# A nanobody against a type VI secretion protein

The surface covered by this nanobody (VHH) combined a pair of neighbouring phenylalanines near the target's N-terminus, an acidic patch, and a stretch of loop and strand flanked by basic residues. The target was a type VI secretion protein from Pseudomonadota, possibly a single domain of it.

Target sequence: MSARLFLTFGFALLAGCSFFGPKVDLDSLTLDVAPKANDDTPIAVDFIAVNDPDLLKQLSGISARQWFAEREQYQRDYRQLMSVWGLELVPGQFIDRQPFPLGGKRAAGLLVFASYNTPGAHRLRLDDQSDAWLKFDSREMSLVSKEN

Starting nanobody: QVQLVESGGGLVQAGGSLRLSCAASGRTSNIVGVGWFRQAPGKEREFVAAIIFSTDSTYYADSVKGRFTISRDNAKNTVYLQMNSLKPEDTAVYYCAALVVDGEDDYGPDYTIYWGQGTQVTVSS

In silico complex, binder last:
Amino acid sequence: MSARLFLTFGFALLAGCSFFGPKVDLDSLTLDVAPKANDDTPIAVDFIAVNDPDLLKQLSGISARQWFAEREQYQRDYRQLMSVWGLELVPGQFIDRQPFPLGGKRAAGLLVFASYNTPGAHRLRLDDQSDAWLKFDSREMSLVSKEN
Amino acid sequence: QVQLVESGGGLVQAGGSLRLSCAASGRTSNIVGVGWFRQAPGKEREFVAAIIFSTDSTYYADSVKGRFTISRDNAKNTVYLQMNSLKPEDTAVYYCAALVVDGEDDYGPDYTIYWGQGTQVTVSS
Repeated sequence: MSARLFLTFGFALLAGCSFFGPKVDLDSLTLDVAPKANDDTPIAVDFIAVNDPDLLKQLSGISARQWFAEREQYQRDYRQLMSVWGLELVPGQFIDRQPFPLGGKRAAGLLVFASYNTPGAHRLRLDDQSDAWLKFDSREMSLVSKEN
Repeated sequence: QVQLVESGGGLVQAGGSLRLSCAASGRTSNIVGVGWFRQAPGKEREFVAAIIFSTDSTYYADSVKGRFTISRDNAKNTVYLQMNSLKPEDTAVYYCAALVVDGEDDYGPDYTIYWGQGTQVTVSS
């Protein structure tokens, strides 16, 4: 198969990727949980690729507590507009460069909710990254920043 | 598969109006949303407007907000672009495109985009 054929086909695919939103750029995750995080209890973490800007705005206004309480209804109501992947993390856990299952999904944005016991939204927006390092401290998650 | 046919293009004077239609056929129940794009000579294809079927959410490029309205008729599987207050810079070939769910994995939908053939809109000064 010639290189010209691949390039032509690739251009058509790239032209389509901007239609209702970009694709998720994130390919891998490092998940870094502090010892005794969340009062030494497991943390449920859900990643949501949302392919509707209004739904993304709506979910950007709710807390993790609301998401985990209502997520089954959200997935029933908006099945064709979101992709969801989650896991449970335990205190002290370190996962190095986990492949990200939602990479390449069409989405207007990518959200993360963490089921901390303490008050707070416990929500992150992840955009425009191929790799992310998420730190789960005692009472909150954060994205580890890299100097550019 | 999904097929899309645009119609309603033509020549109109600046300040005028046109309504474009995008008629969908085939496996239309899998369409999640429809958008309009346009391409002027020597320029890249650009987004104009979109509607998401499950939420009826609508989106517009800044250059057309307040002048263009996207809508749909479920009974006819047709999406419309009402273009008012047309300007010469709106001259382009207008394409509709459908975002279609062609499958699912354990996490959510897989999408494919289907394109129409285009309809010419020309706005004279």

All structures and outcomes here were computed from predicted models, not measured. Numbering runs sequentially along each chain and follows no antibody scheme. Each variant was made from the best design so far and compared with it.

## The CDR3 loop and the target's Lys105

The first variant had serine in place of Gly108 and phenylalanine in place of Ile113, both in CDR3, and came out far behind in the prediction. The backbone of Gly108 had hydrogen-bonded to the target's Lys105, and Ile113 had rested against its Arg106. The variant had no reliable pose, so neither edit could be singled out.

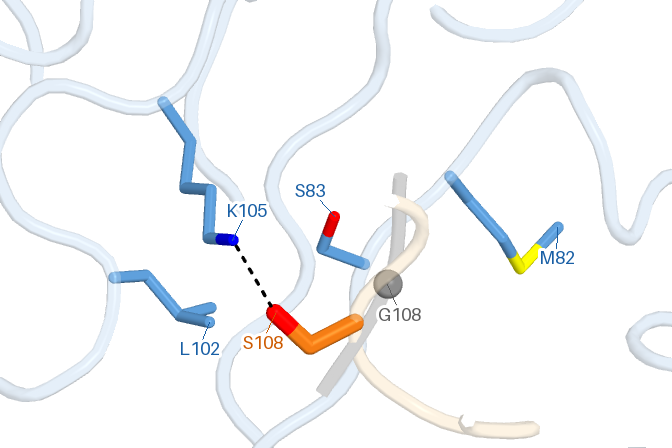
Serine in place of Gly108 near the target's Met82, Ser83, Leu102 and Lys105, with the old side chain gray, the new one orange and target residues blue. Here and below, any dashes link polar atoms that lie close in one sampled model; some don't hold up in repeat predictions, and the text doesn't count them.

Serine in place of Gly108, now with tyrosine in place of Thr55 in CDR2, was predicted to be strongly deleterious. Thr55 had hydrogen-bonded to the target's Asp52 and touched its Tyr78. Again the binder could not be placed with confidence. The shared edit suggested that the loop needed glycine's small size or backbone freedom, though Ser108 was never tested alone.

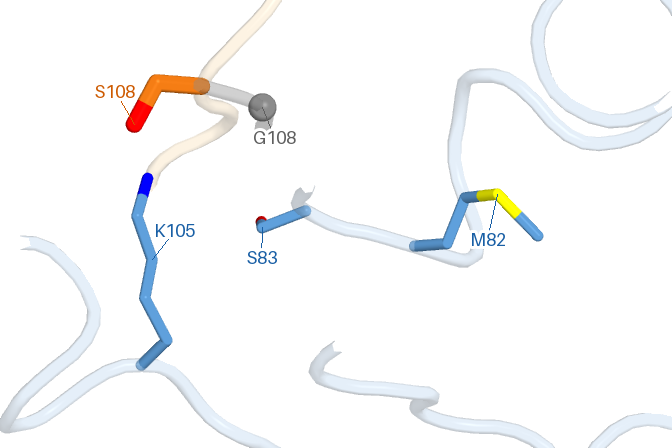
Serine in place of Gly108, overlaid on the earlier pose, with the target's Met82, Ser83 and Lys105.

Serine in place of the binder's Asp105 was predicted to be neutral. A salt bridge with the target's Lys105 became a hydrogen bond, and the binder's Tyr59 picked up contact with target Ala15 and Gly16. A polar partner seemed sufficient here, but the edit was not kept.

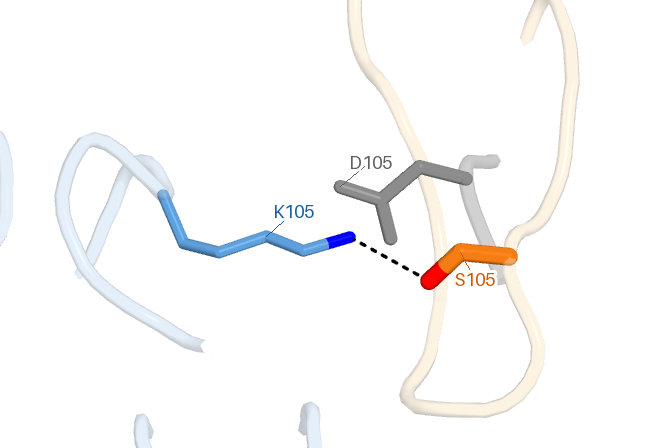
Serine in place of the binder's Asp105, beside the target's Lys105.

## The phenylalanine pair and the Gln80–Leu81 loop

With isoleucine in place of Gly35 in CDR1, the design fell far behind in the prediction. The glycine had only grazed the target's Phe19 and Phe20, and the variant yielded no dependable pose. A branched side chain may have filled space those rings needed.

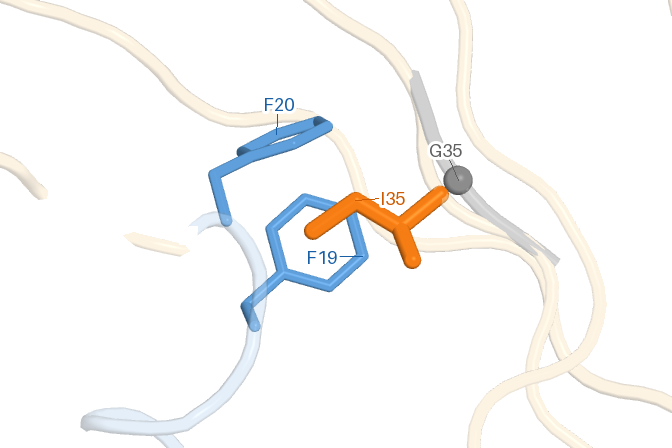
Isoleucine in place of Gly35, overlaid on the earlier pose, with the target's Phe19 and Phe20.

Glycine in place of Asp56 in CDR2, together with isoleucine in place of Val101 in CDR3, came out ahead in the prediction, and both were carried forward. Binder position 56 had no consistent target contact before or after, and Ile101 lay against the target's Gln80 as valine had. The contacts did not explain the gain.

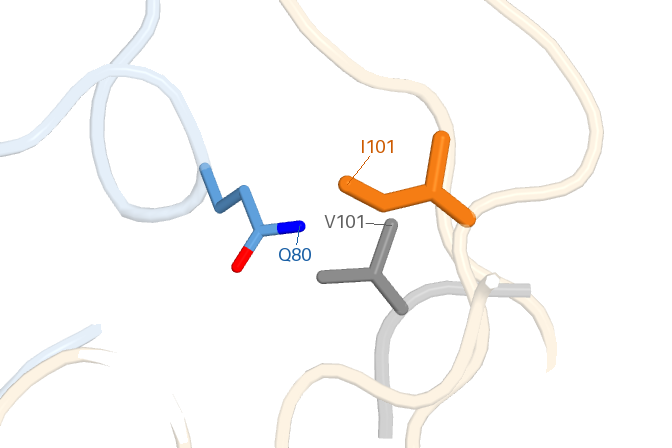
Isoleucine in place of the binder's Val101, beside the target's Gln80.

Arginine in place of Ile52 in CDR2 was predicted to be deleterious. Isoleucine had packed against the target's Phe19 and Leu81; arginine kept Phe19 and formed a salt bridge with target Asp52, but lost Leu81. Binder Ala50 and Tyr59 gained contact with Phe19, while Val32 lost Phe19 and Gln80, and Tyr59 lost its hydrogen bond to Asp52. The new charge pair apparently did not repay the disturbance around it.

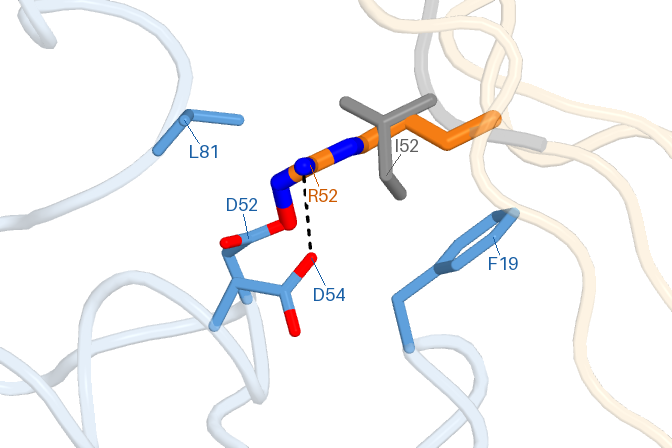
Arginine in place of the binder's Ile52, among the target's Phe19, Asp52, Asp54 and Leu81.

A variant with valine in place of Leu99 and phenylalanine in place of Tyr111, both in CDR3, landed far behind in the prediction. Val99 still touched the target's Phe19 and Phe20. Phe111 retained target Asn51 but lost contact with Arg106 and, lacking a hydroxyl, the hydrogen bond to Gln80's backbone. Binder Tyr59 also lost its bond to the backbone of target Asp54. The cost could not be divided between the edits.

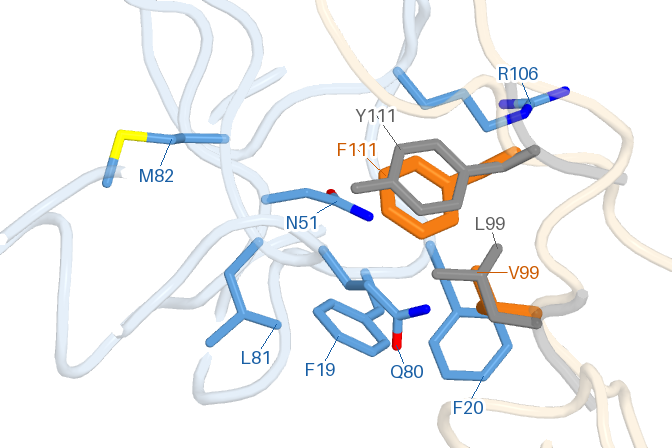
Valine in place of Leu99 and phenylalanine in place of Tyr111, with the target's Phe19, Phe20, Asn51, Gln80 and Arg106.

## CDR2 and its neighbours at the interface

Proline in place of Ser54 in CDR2 was predicted to be beneficial and joined the best design so far. Serine had just brushed the target's Gln80 and Leu81, whereas proline packed against Leu81. Binder Thr55 gained a hydrogen bond to target Asp52 and Ser57 a contact with target Asp54, although Ala97 lost touch with Phe20. The nonpolar ring probably suited the leucine and may have steadied the loop.

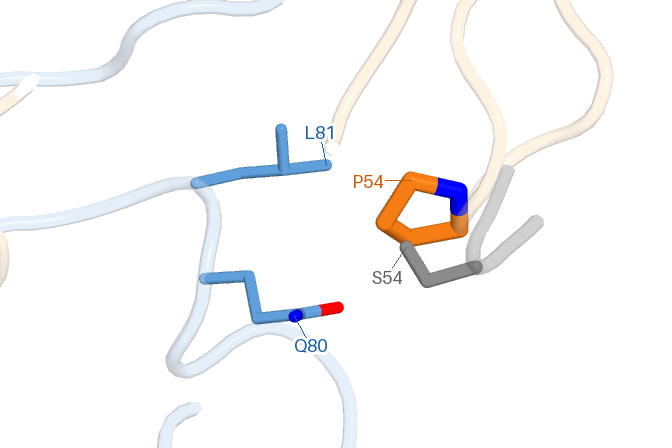
Proline in place of the binder's Ser54, beside the target's Gln80 and Leu81.

Restoring valine in place of Ile101 left the prediction about level, and isoleucine stayed. Either residue lay against the target's Gln80. This hinted that Gly56 had supplied the earlier paired gain, although Pro54 had since changed the background.

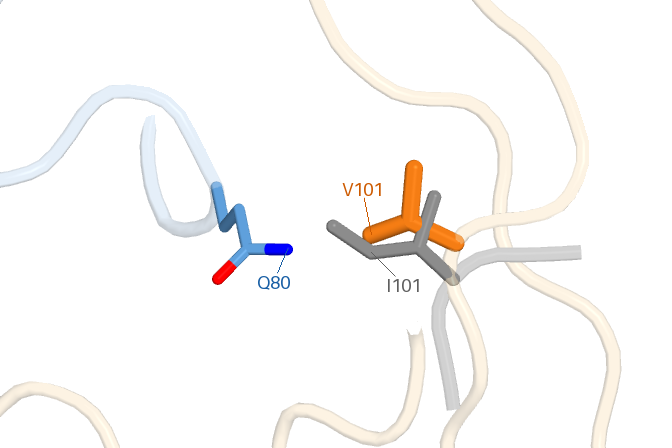
Valine in place of the binder's Ile101, beside the target's Gln80.

Glutamate in place of Thr55, combined with phenylalanine in place of Tyr111, was predicted to be strongly deleterious. No trustworthy pose emerged. The edits removed the hydroxyls that had bonded to the target's Asp52 and Gln80 backbone, and glutamate may also have been repelled by Asp52. Either edit could have been responsible.

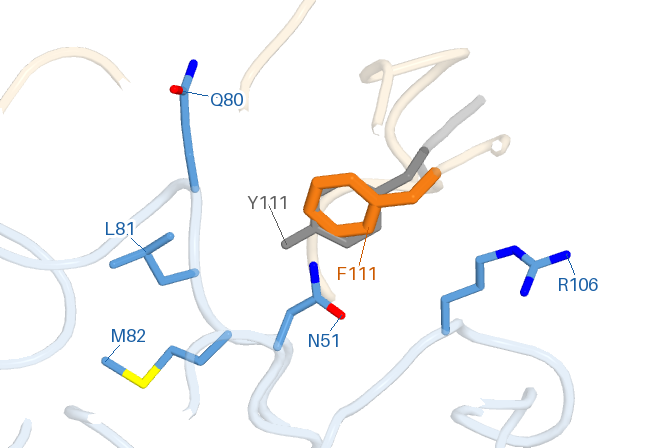
Phenylalanine in place of Tyr111, with the target's Asn51, Gln80, Leu81, Met82 and Arg106.

Valine in place of Ile52 came out ahead in the prediction and was retained. It touched the target's Phe19, Asp52 and Leu81 just as isoleucine had, and binder Ala97 regained contact with Phe20. The smaller nonpolar side chain may have let the phenylalanine pair settle more comfortably.

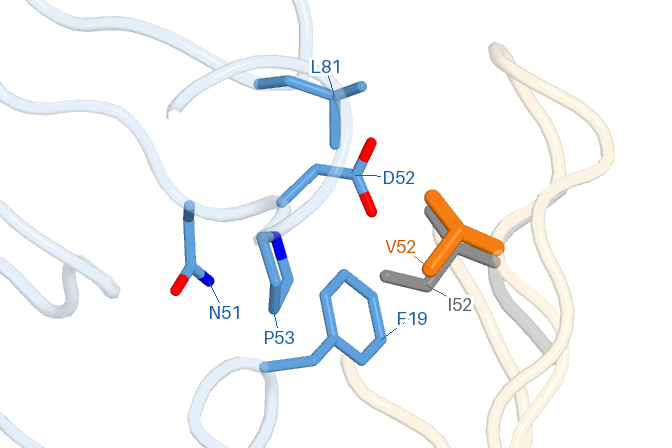
Valine in place of the binder's Ile52, among the target's Phe19, Asp52 and Leu81.

Threonine in place of Val52, with histidine in place of Asp110 in CDR3, put the design far behind in the prediction. Threonine, valine's shape but polar, kept only target Phe19. His110 made no lasting contact where aspartate had formed a salt bridge with the target's Lys105. Binder Val32 also lost target Leu81, and Tyr107 lost its packing against Val84. Both edits plausibly contributed.

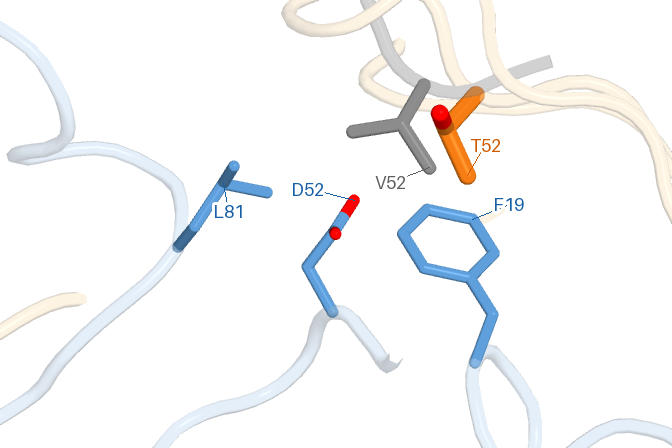
Threonine in place of the binder's Val52, with the target's Phe19, Asp52 and Leu81.

## CDR1 beside the target's Phe20

Arginine in place of Gly35 was predicted to be strongly deleterious. Glycine had made only faint contact with the target's Phe20, and the variant had no convincing pose. A long, charged side chain was probably hard to accommodate beside that ring.

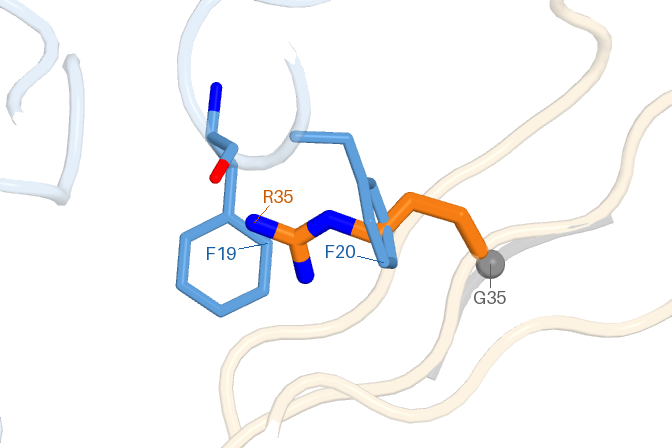
Arginine in place of Gly35, overlaid on the earlier pose, with the target's Phe19 and Phe20.

Tryptophan in place of Gly35 came out far behind in the prediction, also without a reliable pose. With aliphatic, charged and aromatic replacements all faring alike, lack of room beside the target's phenylalanines was the simplest inference.

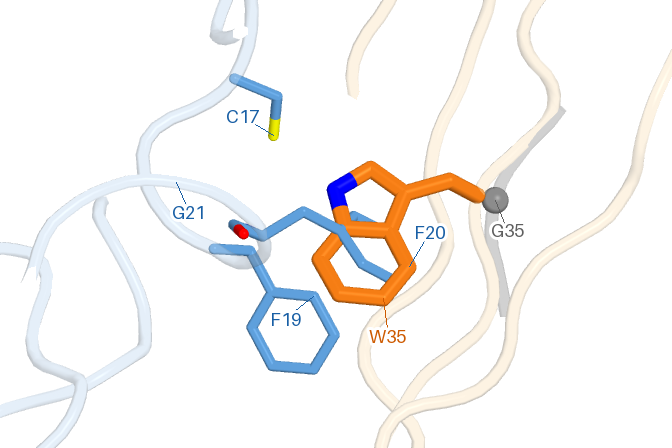
Tryptophan in place of Gly35, overlaid on the earlier pose, with the target's Cys17, Phe19, Phe20 and Gly21.

## CDR3 between the target's Gln80 and Arg106

Glutamate in place of Tyr111 was predicted to be neutral and was not adopted. It kept contact with the target's Arg106 but gave up Asn51 and the hydrogen bond to Gln80's backbone. Binder Leu99 gained Arg106, while Tyr107 lost its packing on target Val84. A negative charge near arginine may have compensated, though no salt bridge appeared. Losing tyrosine's hydrogen bond was therefore unlikely, by itself, to explain the Phe111 variants.

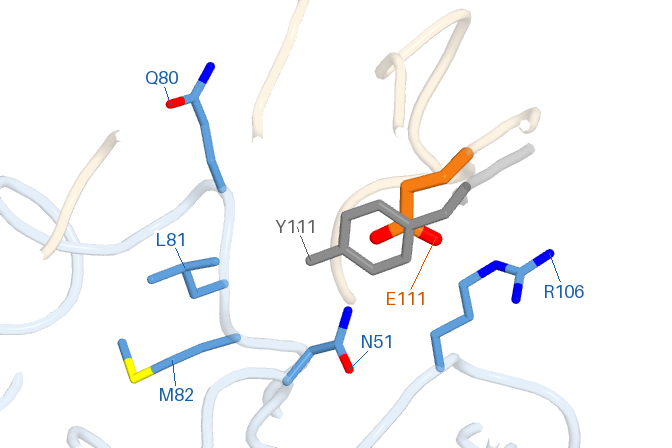
Glutamate in place of Tyr111, with the target's Asn51, Gln80 and Arg106.

With methionine in place of Pro109, the design came out behind in the prediction. Methionine kept proline's contact with the target's Gln80 and reached Arg79, but the backbone hydrogen bonds from binder positions 108 and 109 to target Lys105 disappeared, as did Tyr107's packing on Val84. Proline's rigidity had probably held this turn in shape.

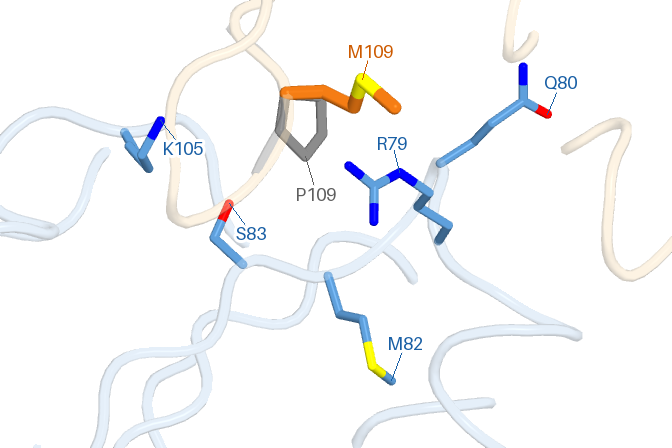
Methionine in place of Pro109, with the target's Arg79, Gln80 and Lys105.

## The whole interface

The best design overall carried Val52, Pro54, Gly56 and Ile101. It came out far ahead of the start in the prediction, with a confidently modelled interface.

Final nanobody: QVQLVESGGGLVQAGGSLRLSCAASGRTSNIVGVGWFRQAPGKEREFVAAIVFPTGSTYYADSVKGRFTISRDNAKNTVYLQMNSLKPEDTAVYYCAALVIDGEDDYGPDYTIYWGQGTQVTVSS

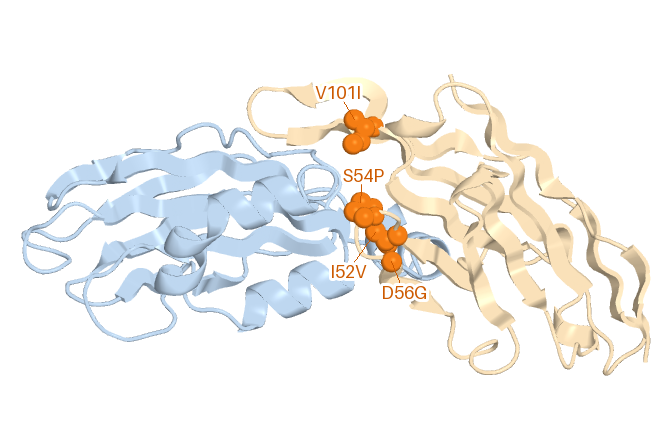
The final complex, with the target pale blue, the binder pale orange and side chains that differ from the start as orange spheres.

Around the target's Phe19, Phe20 and Leu81, the predictions favored compact nonpolar binder residues: valine at 52, proline at 54 and room left by glycine at 35. Val32, Phe37, Ala50, Ala97, Leu99 and Ile113 completed that surface. At the target's Asp52 and Asp54, the favored design used the hydroxyls of Thr55, Ser57 and Tyr59.

In CDR3, the predictions favored keeping Gly108, Pro109 and Asp110 facing the target's Lys105, with Tyr107 pairing with the backbone of target Val84. They tolerated valine or isoleucine at binder position 101, aspartate or serine at 105, and tyrosine or glutamate at 111. They disfavored bulk at 35, arginine at 52 and methionine at 109. Ser108, Phe111, Thr52, His110, Val99, Phe113 and replacements of Thr55 were suspect, but only on the evidence of paired edits.